The target is a tRNA-ribosyltransferase family protein from an uncultured Fibrobacter species. The site is a mostly helical surface bordered by loops, and the binder is an antibody Fv. All structures and binding outcomes here are computed by a model, not measured.

Target sequence: MKTPPPPTLQCRGVGTPWNLPELIKRGVDMFDCILPAKNAQDGLVYTSRGVLRYKNAKFADDNRPLDPECDCHCCRNYTRAYVRHLFKTKEPLGWTLSTLHNLHFYLHLMQQARDHIEAGDFEDWSDKIIPQLQQEAE

Starting design: VH: EVQLVESGGGLVQPGGSLRLSCAASGFTLSDYFETWVRQAPGKGLEWVSVIFMDGSTNYADSVKGRFTISRHNSKNTLFLQMNSLRAEDTAVYYCARYNFELAMDVWGQGTTVTVSS VL: DIQMTQSPSSLSASVGDRVTITCRASQSIGPFLNWYQQKPGKAPKLLIFAGMLLHTGAPSRFSGSGSGTDFTLTISSLQPEDFATYYCQQSDLDLGMTFGQGTKLEIK

Structure prediction before any mutation:
């Protein structure tokens, strides 16, 4: 499979999820679906509890979803151990599931950010959520 | 329980205007992306327009400048305003919900627009 | 815009047959391809999303494969209710929401 050119892509500003001002400004129309796939290919998924490096051996028997608070297809149906196994055996489903999760996570976070702007508590919310997003998830 | 219902189709002369409605029940439109897809008689599906969660929009080149998608959150209703209608706009128009897995998982039944003299 | 080309345009098959339909994107779309089924006079129904994931409620005889540019929908054993038109659709938000031209599956 030919990867798209590393997307030296114009929508790269959606990089990490904790760059909330950029996430809000760019919105969905600047969002490149390939960017969540690239992040997942690097072994990173984002969760409500922080960054999860799903390739790590400590997840080999972890039967939790990638993010217990997420309702994406992957989190509803698959475990960390299973996604890690798919990655190790080079099954395409592994990359598809982790990419789908990252995409869902970004879109949900965009929704939350806009809701908090409308509610007038964005700065308080962002102060709480950014450290959670930046930590390493267990 | 989750439904979309289109209305507002009909017969219109070239150059005329028509507004389609799409009423949602069982979910909140602003939590998703919504789209219009049309199908000319005997032809395939053609994407027309999308409105995103933040209210930004995009259009197929064939309708850009003539059609406007909008969403009225208090009414939980999606609209497509169609101006400067042409014969080639004749189609069944569907509204669809585009979910966070980027798939159109809920469709309306369609409403028919006929543009002829 | 991305071009989505389905093959074949039409296909005749018998109940019980294994059927494959292909879809080619003019540039890479990662896994972001959906398959829909449409019966005459009805709205399309989602079958497969993200290239290979079965939508809730779709029959398990349907499966999808592929990523990048080349995708396949497979029906492992055709049932009478599967005679319909099938559409692929790329779902990358930057690239439009382009459908393939359709594949009509008819009873032999």
């Amino acid at each position: 499979m030919k990867t798209p050119p590393p997307p030296t892509l114009q929508c790269r500003g959606v990089g990490t999820p904790w760059n909330l001002p950029e996430l809000i400004k760019r919105g969905v129309d600047m969002f490149d679906c390939i960017l969540p796939a690239k992040n997942a290919q690097d072994g990173l998924v984002y969760t409500s509890r922080g960054v999860l490096r799903y390739k790590n051996a400590k997840f080999a028997d972890d039967n939790r979803p990638l993010d217990p608070e997420c309702d994406c297809h992957c989190c509803r149906n698959y475990t960390r151990a299973y996604v890690r196994h798919l990655f190790k055996t080079k099954e395409p489903l592994g990359w598809t599931l982790s990419t789908l999760h990252n995409l869902h996570f970004y879109l949900h976070l965009m929704q939350q950010a806009r809701d908090h702007i409308e509610a007038g508590d964005f700065e308080d919310w962002s102060d709480k959520i950014i450290p959670q997003l930046q930590q390493e998830a267990e | 329980e989750v439904q979309l219902v289109e209305s507002g189709g009909g017969l219109v002369q070239p150059g005329g205007s028509l507004r389609l409605s799409c009423a949602a029940s069982g979910f909140t439109l602003s939590d998703y992306f919504e789209t219009w897809v049309r199908q000319a008689p005997g032809k395939g599906l053609e994407w027309v327009s999308v409105i995103f969660m933040d209210g930004s929009t995009n259009y197929a080149d064939s309708v850009k400048g003539r059609f406007t998608i909008s969403r009225h959150n208090s009414k939980n209703t999606l609209f497509l305003q169609m101006n400067s209608l042409r014969a080639e706009d004749t189609a069944v128009y569907y509204c669809a919900r585009y979910n966070f897995e980027l798939a159109m998982d809920v469709w309306g039944q369609g409403t028919t627009v006929t543009v002829s003299s | 815009d991305i071009q989505m080309t389905q093959s074949p345009s039409s296909l005749s098959a018998s109940v019980g047959d294994r059927v494959t339909i292909t879809c080619r994107a003019s540039q890479s779309i990662g896994p972001f391809l959906n398959w829909y089924q449409q019966k005459p006079g009805k709205a399309p129904k989602l079958l497969i999303f993200a290239g290979m994931l079965l939508h809730t409620g779709a029959p398990s005889r349907f499966s999808g494969s592929g990523s990048g540019t080349d995708f396949t929908l497979t029906i492992s054993s055709l049932q009478p209710e599967d005679f319909a038109t099938y559409y692929c659709q790329q779902s990358d938000l930057d690239l439009g929401m382009t459908f393939g031209q359709g594949t009509k599956l008819e009873i032999k």

Antibody residues are marked HC (heavy chain) or LC (light chain), and unmarked residues belong to the target. Numbering is sequential along each chain. Each design is built from and compared with the reference, the best design so far.

HC L102F + LC F49W is predicted to impair binding severely. In the reference, HC Leu102 rests against Leu103, and LC Phe49 against His73 and Leu100. The mutant cannot be placed reliably on the target. One or both larger side chains may crowd the interface.

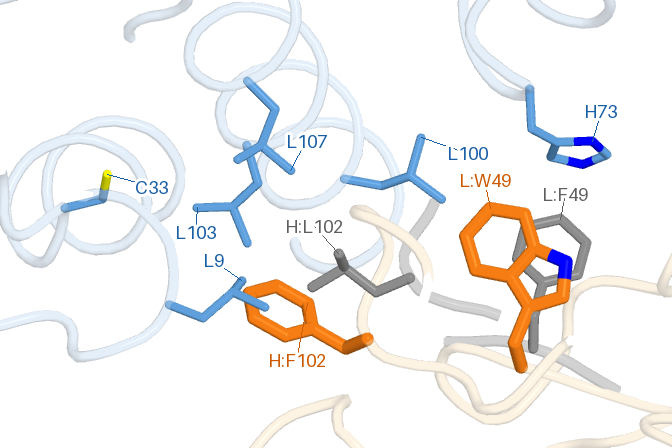
HC L102F + LC F49W near His73, Leu100 and Leu103, with old side chains gray, new ones orange and target residues blue. Here and below, any dashes link polar atoms that lie close in one sampled model; the discussion ignores those that don't recur across predictions.

HC F100G + LC F32S ranks far worse. The mutations remove rings that cover His104, Leu107 and His108 (HC Phe100) and Thr99 and Leu103 (LC Phe32). No dependable complex emerges, plausibly because so much nonpolar surface is lost.

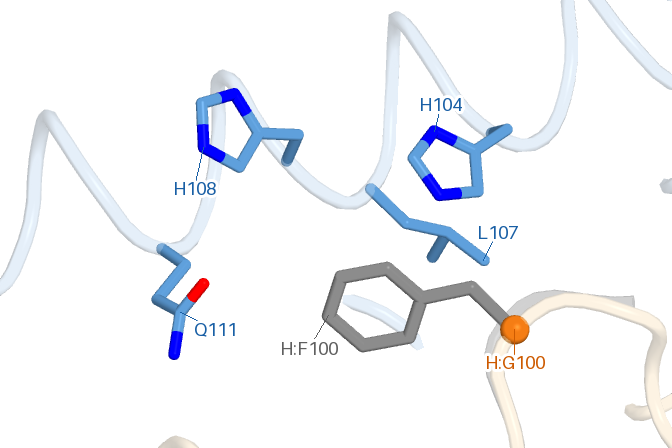
HC F100G, overlaid on the reference pose, near His104, Leu107, His108 and Gln111.

HC S30R + HC F100L is predicted to improve binding and becomes the reference. HC Ser30 only grazes Gln111, whereas the long, positive arginine forms salt bridges with Asp115 and Glu118. HC Leu100 gives up His108 but keeps His104 and Leu107. The charge pairing may help, though neither mutation is tested alone.

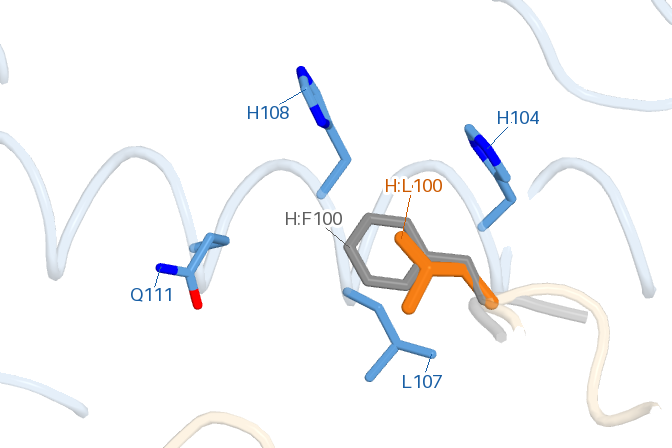
HC F100L beside His104, Leu107, His108 and Gln111.

With HC D54F, predicted affinity is higher, and the mutation is kept. The aspartate touches Arg114 and, in the starting design, lies near the similarly charged Asp29. Phenylalanine reaches Ile24 and Met110 as well as Arg114, and the antibody shifts. This largely nonpolar patch probably suits a ring better than a charge that is costly to bury.

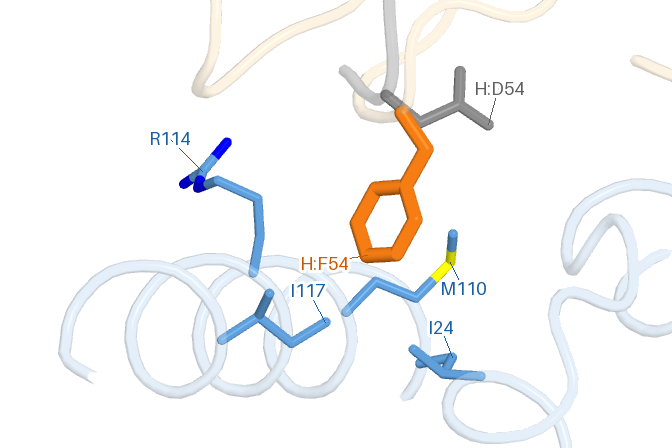
HC D54F among Ile24, Met110, Arg114 and Ile117.

HC T57A + LC G30I ranks better and is carried forward. HC position 57 makes no lasting contact before or after. LC Gly30 merely brushes Trp95, while isoleucine supplies a nonpolar side chain against Cys33. The pose moves again, bringing HC Phe52 onto Met30 and giving HC Phe54 a backbone hydrogen bond with Asp29, so the benefit may be partly indirect.

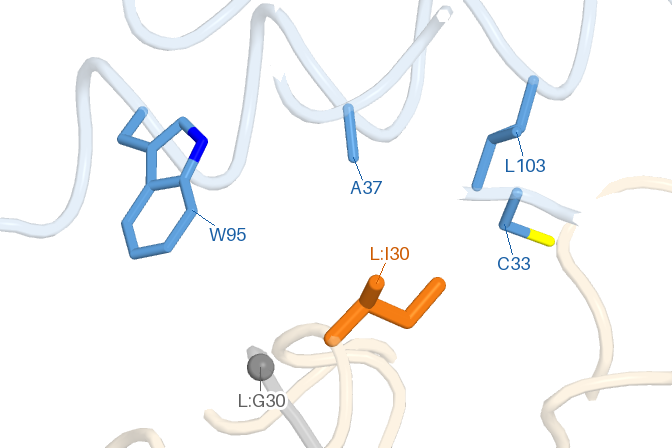
LC G30I near Cys33, Ala37 and Trp95.

HC R30A + HC F52Y leaves predicted affinity about the same, and the reference stands. HC Ala30 loses the salt bridges to Asp115 and Glu118 but retains a backbone hydrogen bond with Arg114. The ring at HC position 52 trades Met30 for Asp29. Either the salt bridges contribute little or the tyrosine offsets their loss.

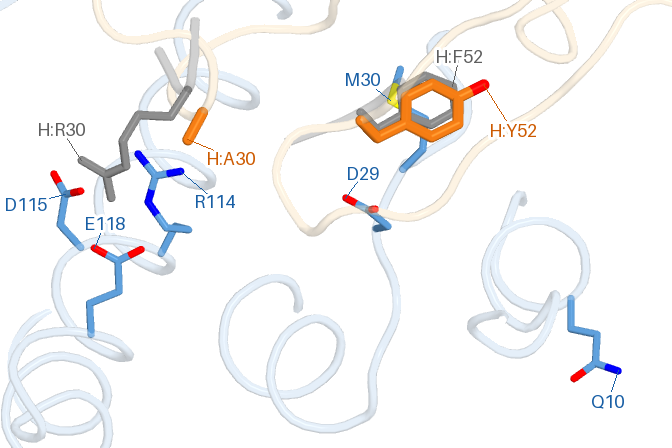
HC R30A + HC F52Y with Asp29, Met30, Arg114, Asp115 and Glu118.

LC L53W is predicted to be highly damaging. The leucine nestles against His73, Thr96 and Leu97. Tryptophan keeps these, adds Leu93 and Leu100 and hydrogen-bonds to His73, while LC Met52 loses Pro92. The contacts do not explain so large a drop, though the bulky ring may fit poorly.

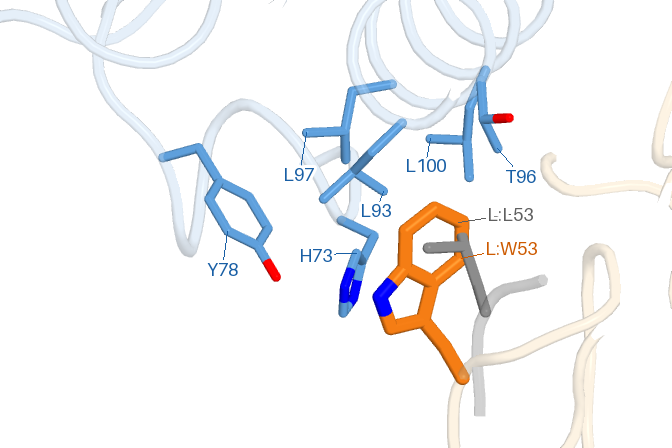
LC L53W among His73, Leu93, Thr96, Leu97 and Leu100.

The design with HC R30E + LC I30L is less likely to bind, by the model. Glutamate keeps the backbone bond with Arg114 but forfeits the salt bridges and brings negative charge toward Asp115 and Glu118. LC Leu30 holds Cys33 and adds Ala37. The charge reversal seems the likelier cause.

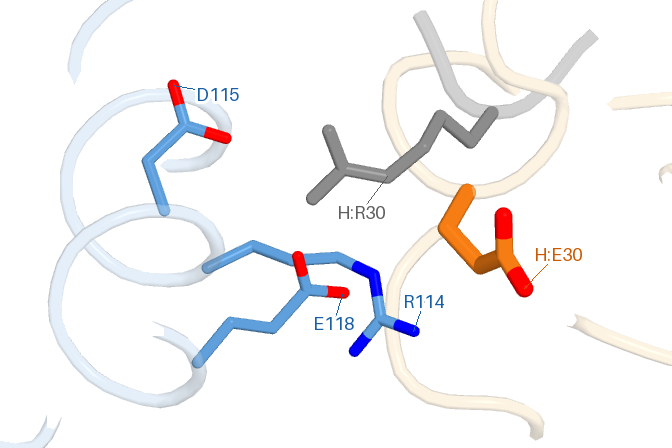
HC R30E beside Arg114, Asp115 and Glu118.

LC F32L + LC L93V is predicted to be tolerated, with no gain, and is not adopted. LC Leu32 keeps Leu103 but lets go of Thr99 and Leu100, while LC Val93 meets Met30 as the leucine does. Smaller nonpolar side chains appear adequate here.

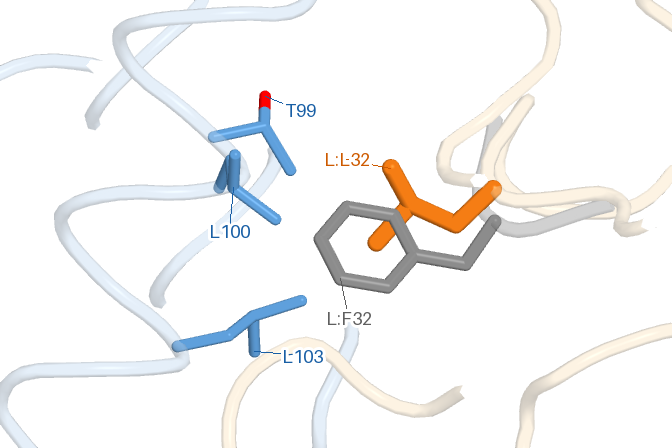
LC F32L near Thr99, Leu100 and Leu103.

Predicted affinity is lower for HC A57Y + HC L100Q. HC position 57 still has no stable partner. HC Gln100 forms hydrogen bonds with His104 and Gln111 but loses the leucine's contact with Leu107. The new bonds may not repay the cost of taking an amide out of water.

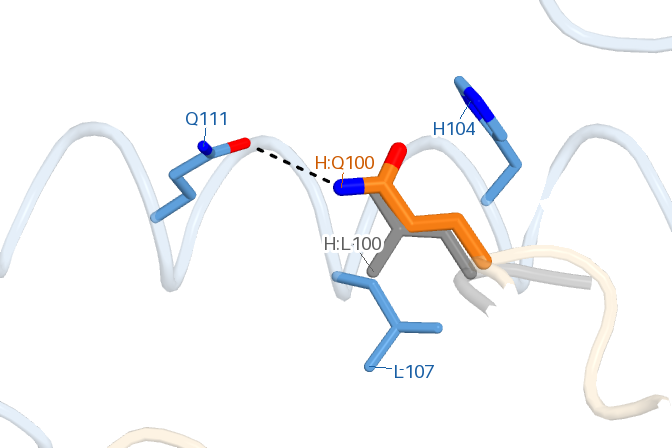
HC L100Q beside His104, Leu107 and Gln111.

HC F54H + HC L100M ranks worse. Histidine hydrogen-bonds to Asp29 but abandons Ile24, Met110 and Ile117, while methionine keeps His104 and Leu107 and exchanges Gln111 for His108. Uncovering the nonpolar patch is a plausible cause, although the two effects cannot be separated.

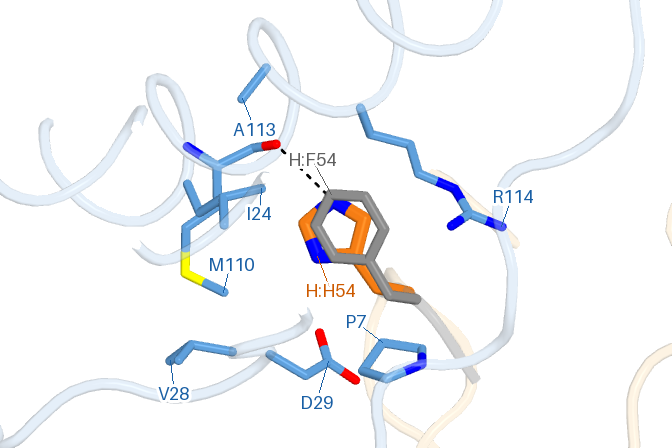
HC F54H among Ile24, Asp29, Met110 and Arg114.

HC G55V + LC I30L ranks level with the reference, which stays. Valine loses the glycine's backbone hydrogen bond with Asp29, and LC Leu30 again adds Ala37 to Cys33. That the leucine is tolerated here strengthens the suspicion that HC R30E caused the earlier decline.

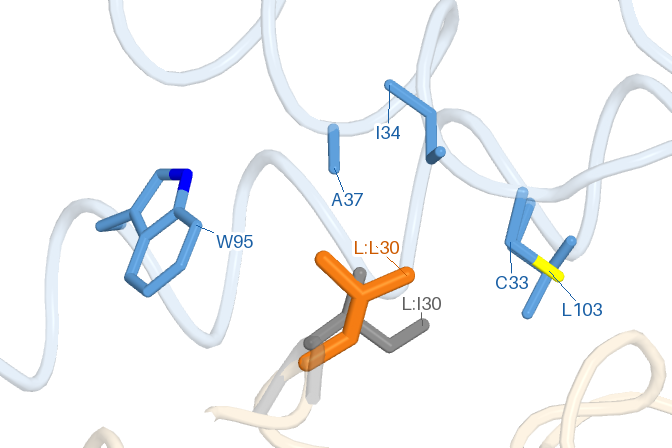
LC I30L near Cys33, Ile34 and Ala37.

HC D31S + LC D94S is predicted to be advantageous and becomes the reference. HC Ser31 preserves a backbone hydrogen bond with Gln111, and LC Ser94 only skims Gln10 and Asp32. Salt bridges from HC Asp31 to Arg114 and from LC Asp94 to Arg12 disappear, but so does the close approach of LC Asp94 to the negative Asp32. Relief of that repulsion may contribute, as may new contacts elsewhere, including HC Phe54 with Ala113.

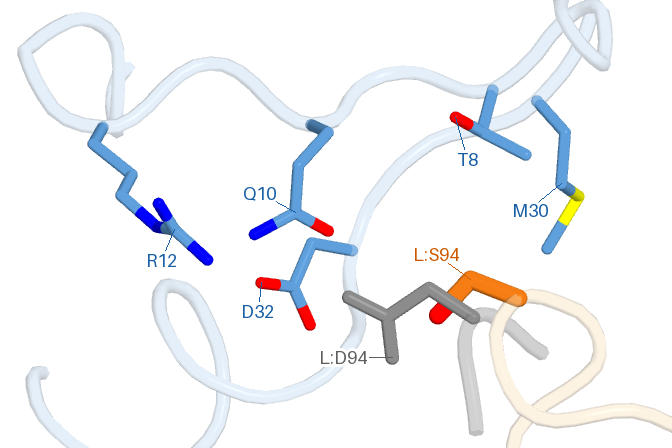
LC D94S near Gln10, Arg12 and Asp32.

LC P31V makes no appreciable difference to predicted binding and is not kept. Proline and valine both lean against Trp95, suggesting that either compact nonpolar residue serves.

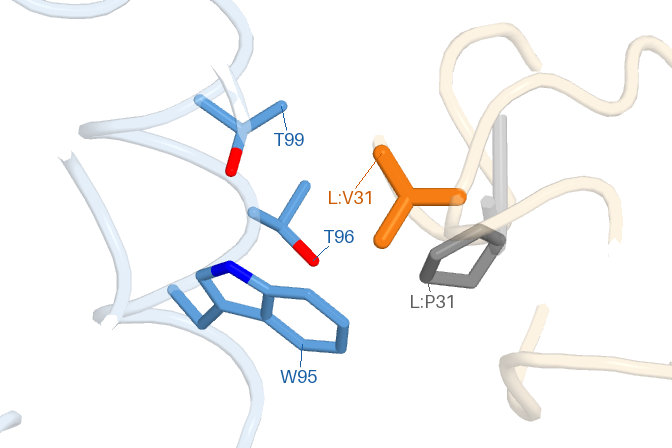
LC P31V beside Trp95, Thr96 and Thr99.

LC A50L is predicted to impair binding. Alanine scarcely reaches Thr96 and Leu100. Leucine gains a firmer contact with Leu100, but LC Phe32 loses that residue and LC Leu53 loses Leu97. The added bulk seems to displace its neighbours.

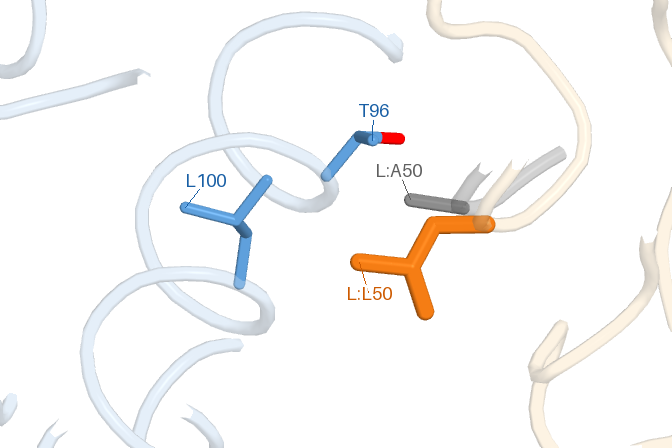
LC A50L beside Thr96 and Leu100.

For HC N99I + LC F32Y, predicted affinity is lower. HC Ile99 loses the asparagine's faint contact with Leu107, and nearby HC Leu102 also parts from Leu107. LC Tyr32 keeps Leu103 but not Thr99 or Leu100. A disturbed heavy-chain loop, a poorly accommodated hydroxyl, or both could be responsible.

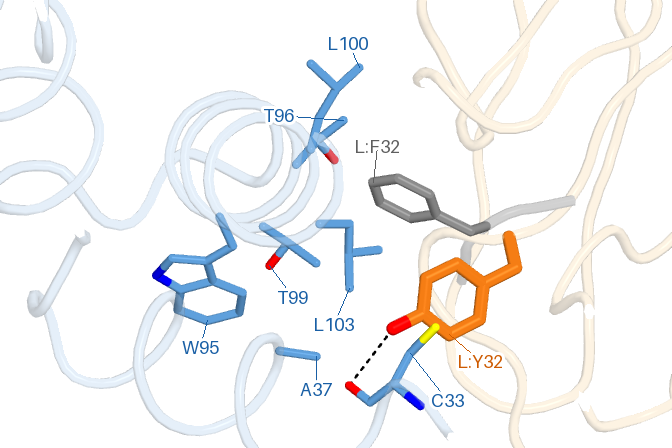
LC F32Y among Trp95, Thr99, Leu100 and Leu103.

The best design overall carries HC S30R + D31S + D54F + T57A + F100L and LC G30I + D94S. It ranks far better than the start, and its interface is predicted with confidence.

Final design: VH: EVQLVESGGGLVQPGGSLRLSCAASGFTLRSYFETWVRQAPGKGLEWVSVIFMFGSANYADSVKGRFTISRHNSKNTLFLQMNSLRAEDTAVYYCARYNLELAMDVWGQGTTVTVSS VL: DIQMTQSPSSLSASVGDRVTITCRASQSIIPFLNWYQQKPGKAPKLLIFAGMLLHTGAPSRFSGSGSGTDFTLTISSLQPEDFATYYCQQSDLSLGMTFGQGTKLEIK

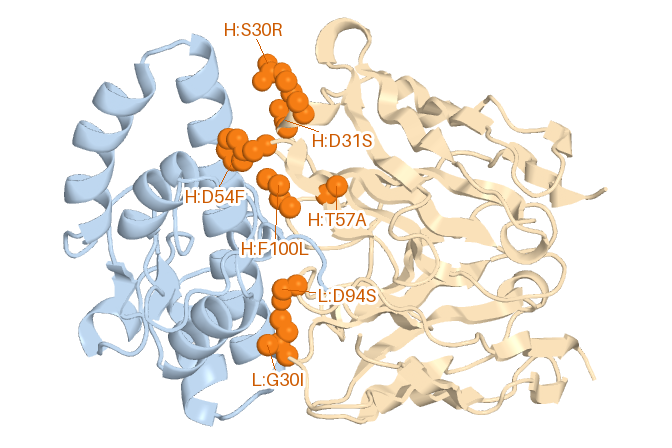
The final complex, with the target pale blue, the binder pale orange and the mutated side chains as orange spheres.

Against this target, the predictions favor well-fitted nonpolar side chains. The clearest case is phenylalanine at HC 54, over Ile24, Met110 and Ile117. Leucines at HC 100 and 102 cover Leu107, while LC Phe49 and LC Leu53 meet His73 and Leu100. LC 32 accepts phenylalanine or leucine against Leu103, and LC 30 isoleucine or leucine against Cys33. Hydrogen bonds complete the modelled interface, linking HC 53 to 56 with Asp29, HC Ser31 with Gln111, and HC Glu101 with the His73 backbone.

At the edges, the predictions favor neutral serines at HC 31 and LC 94, tested together. Arginine at HC 30 complements Glu118 but appears dispensable. They disfavor extra bulk at LC 50 and 53 and, on the less certain evidence of paired mutations, an acid at HC 30, glycine or glutamine at HC 100, and enlarging HC 102 and LC 49 together. Above all, they favor keeping the nonpolar patches covered without crowding, since added contacts or hydrogen bonds alone do not ensure higher predicted affinity.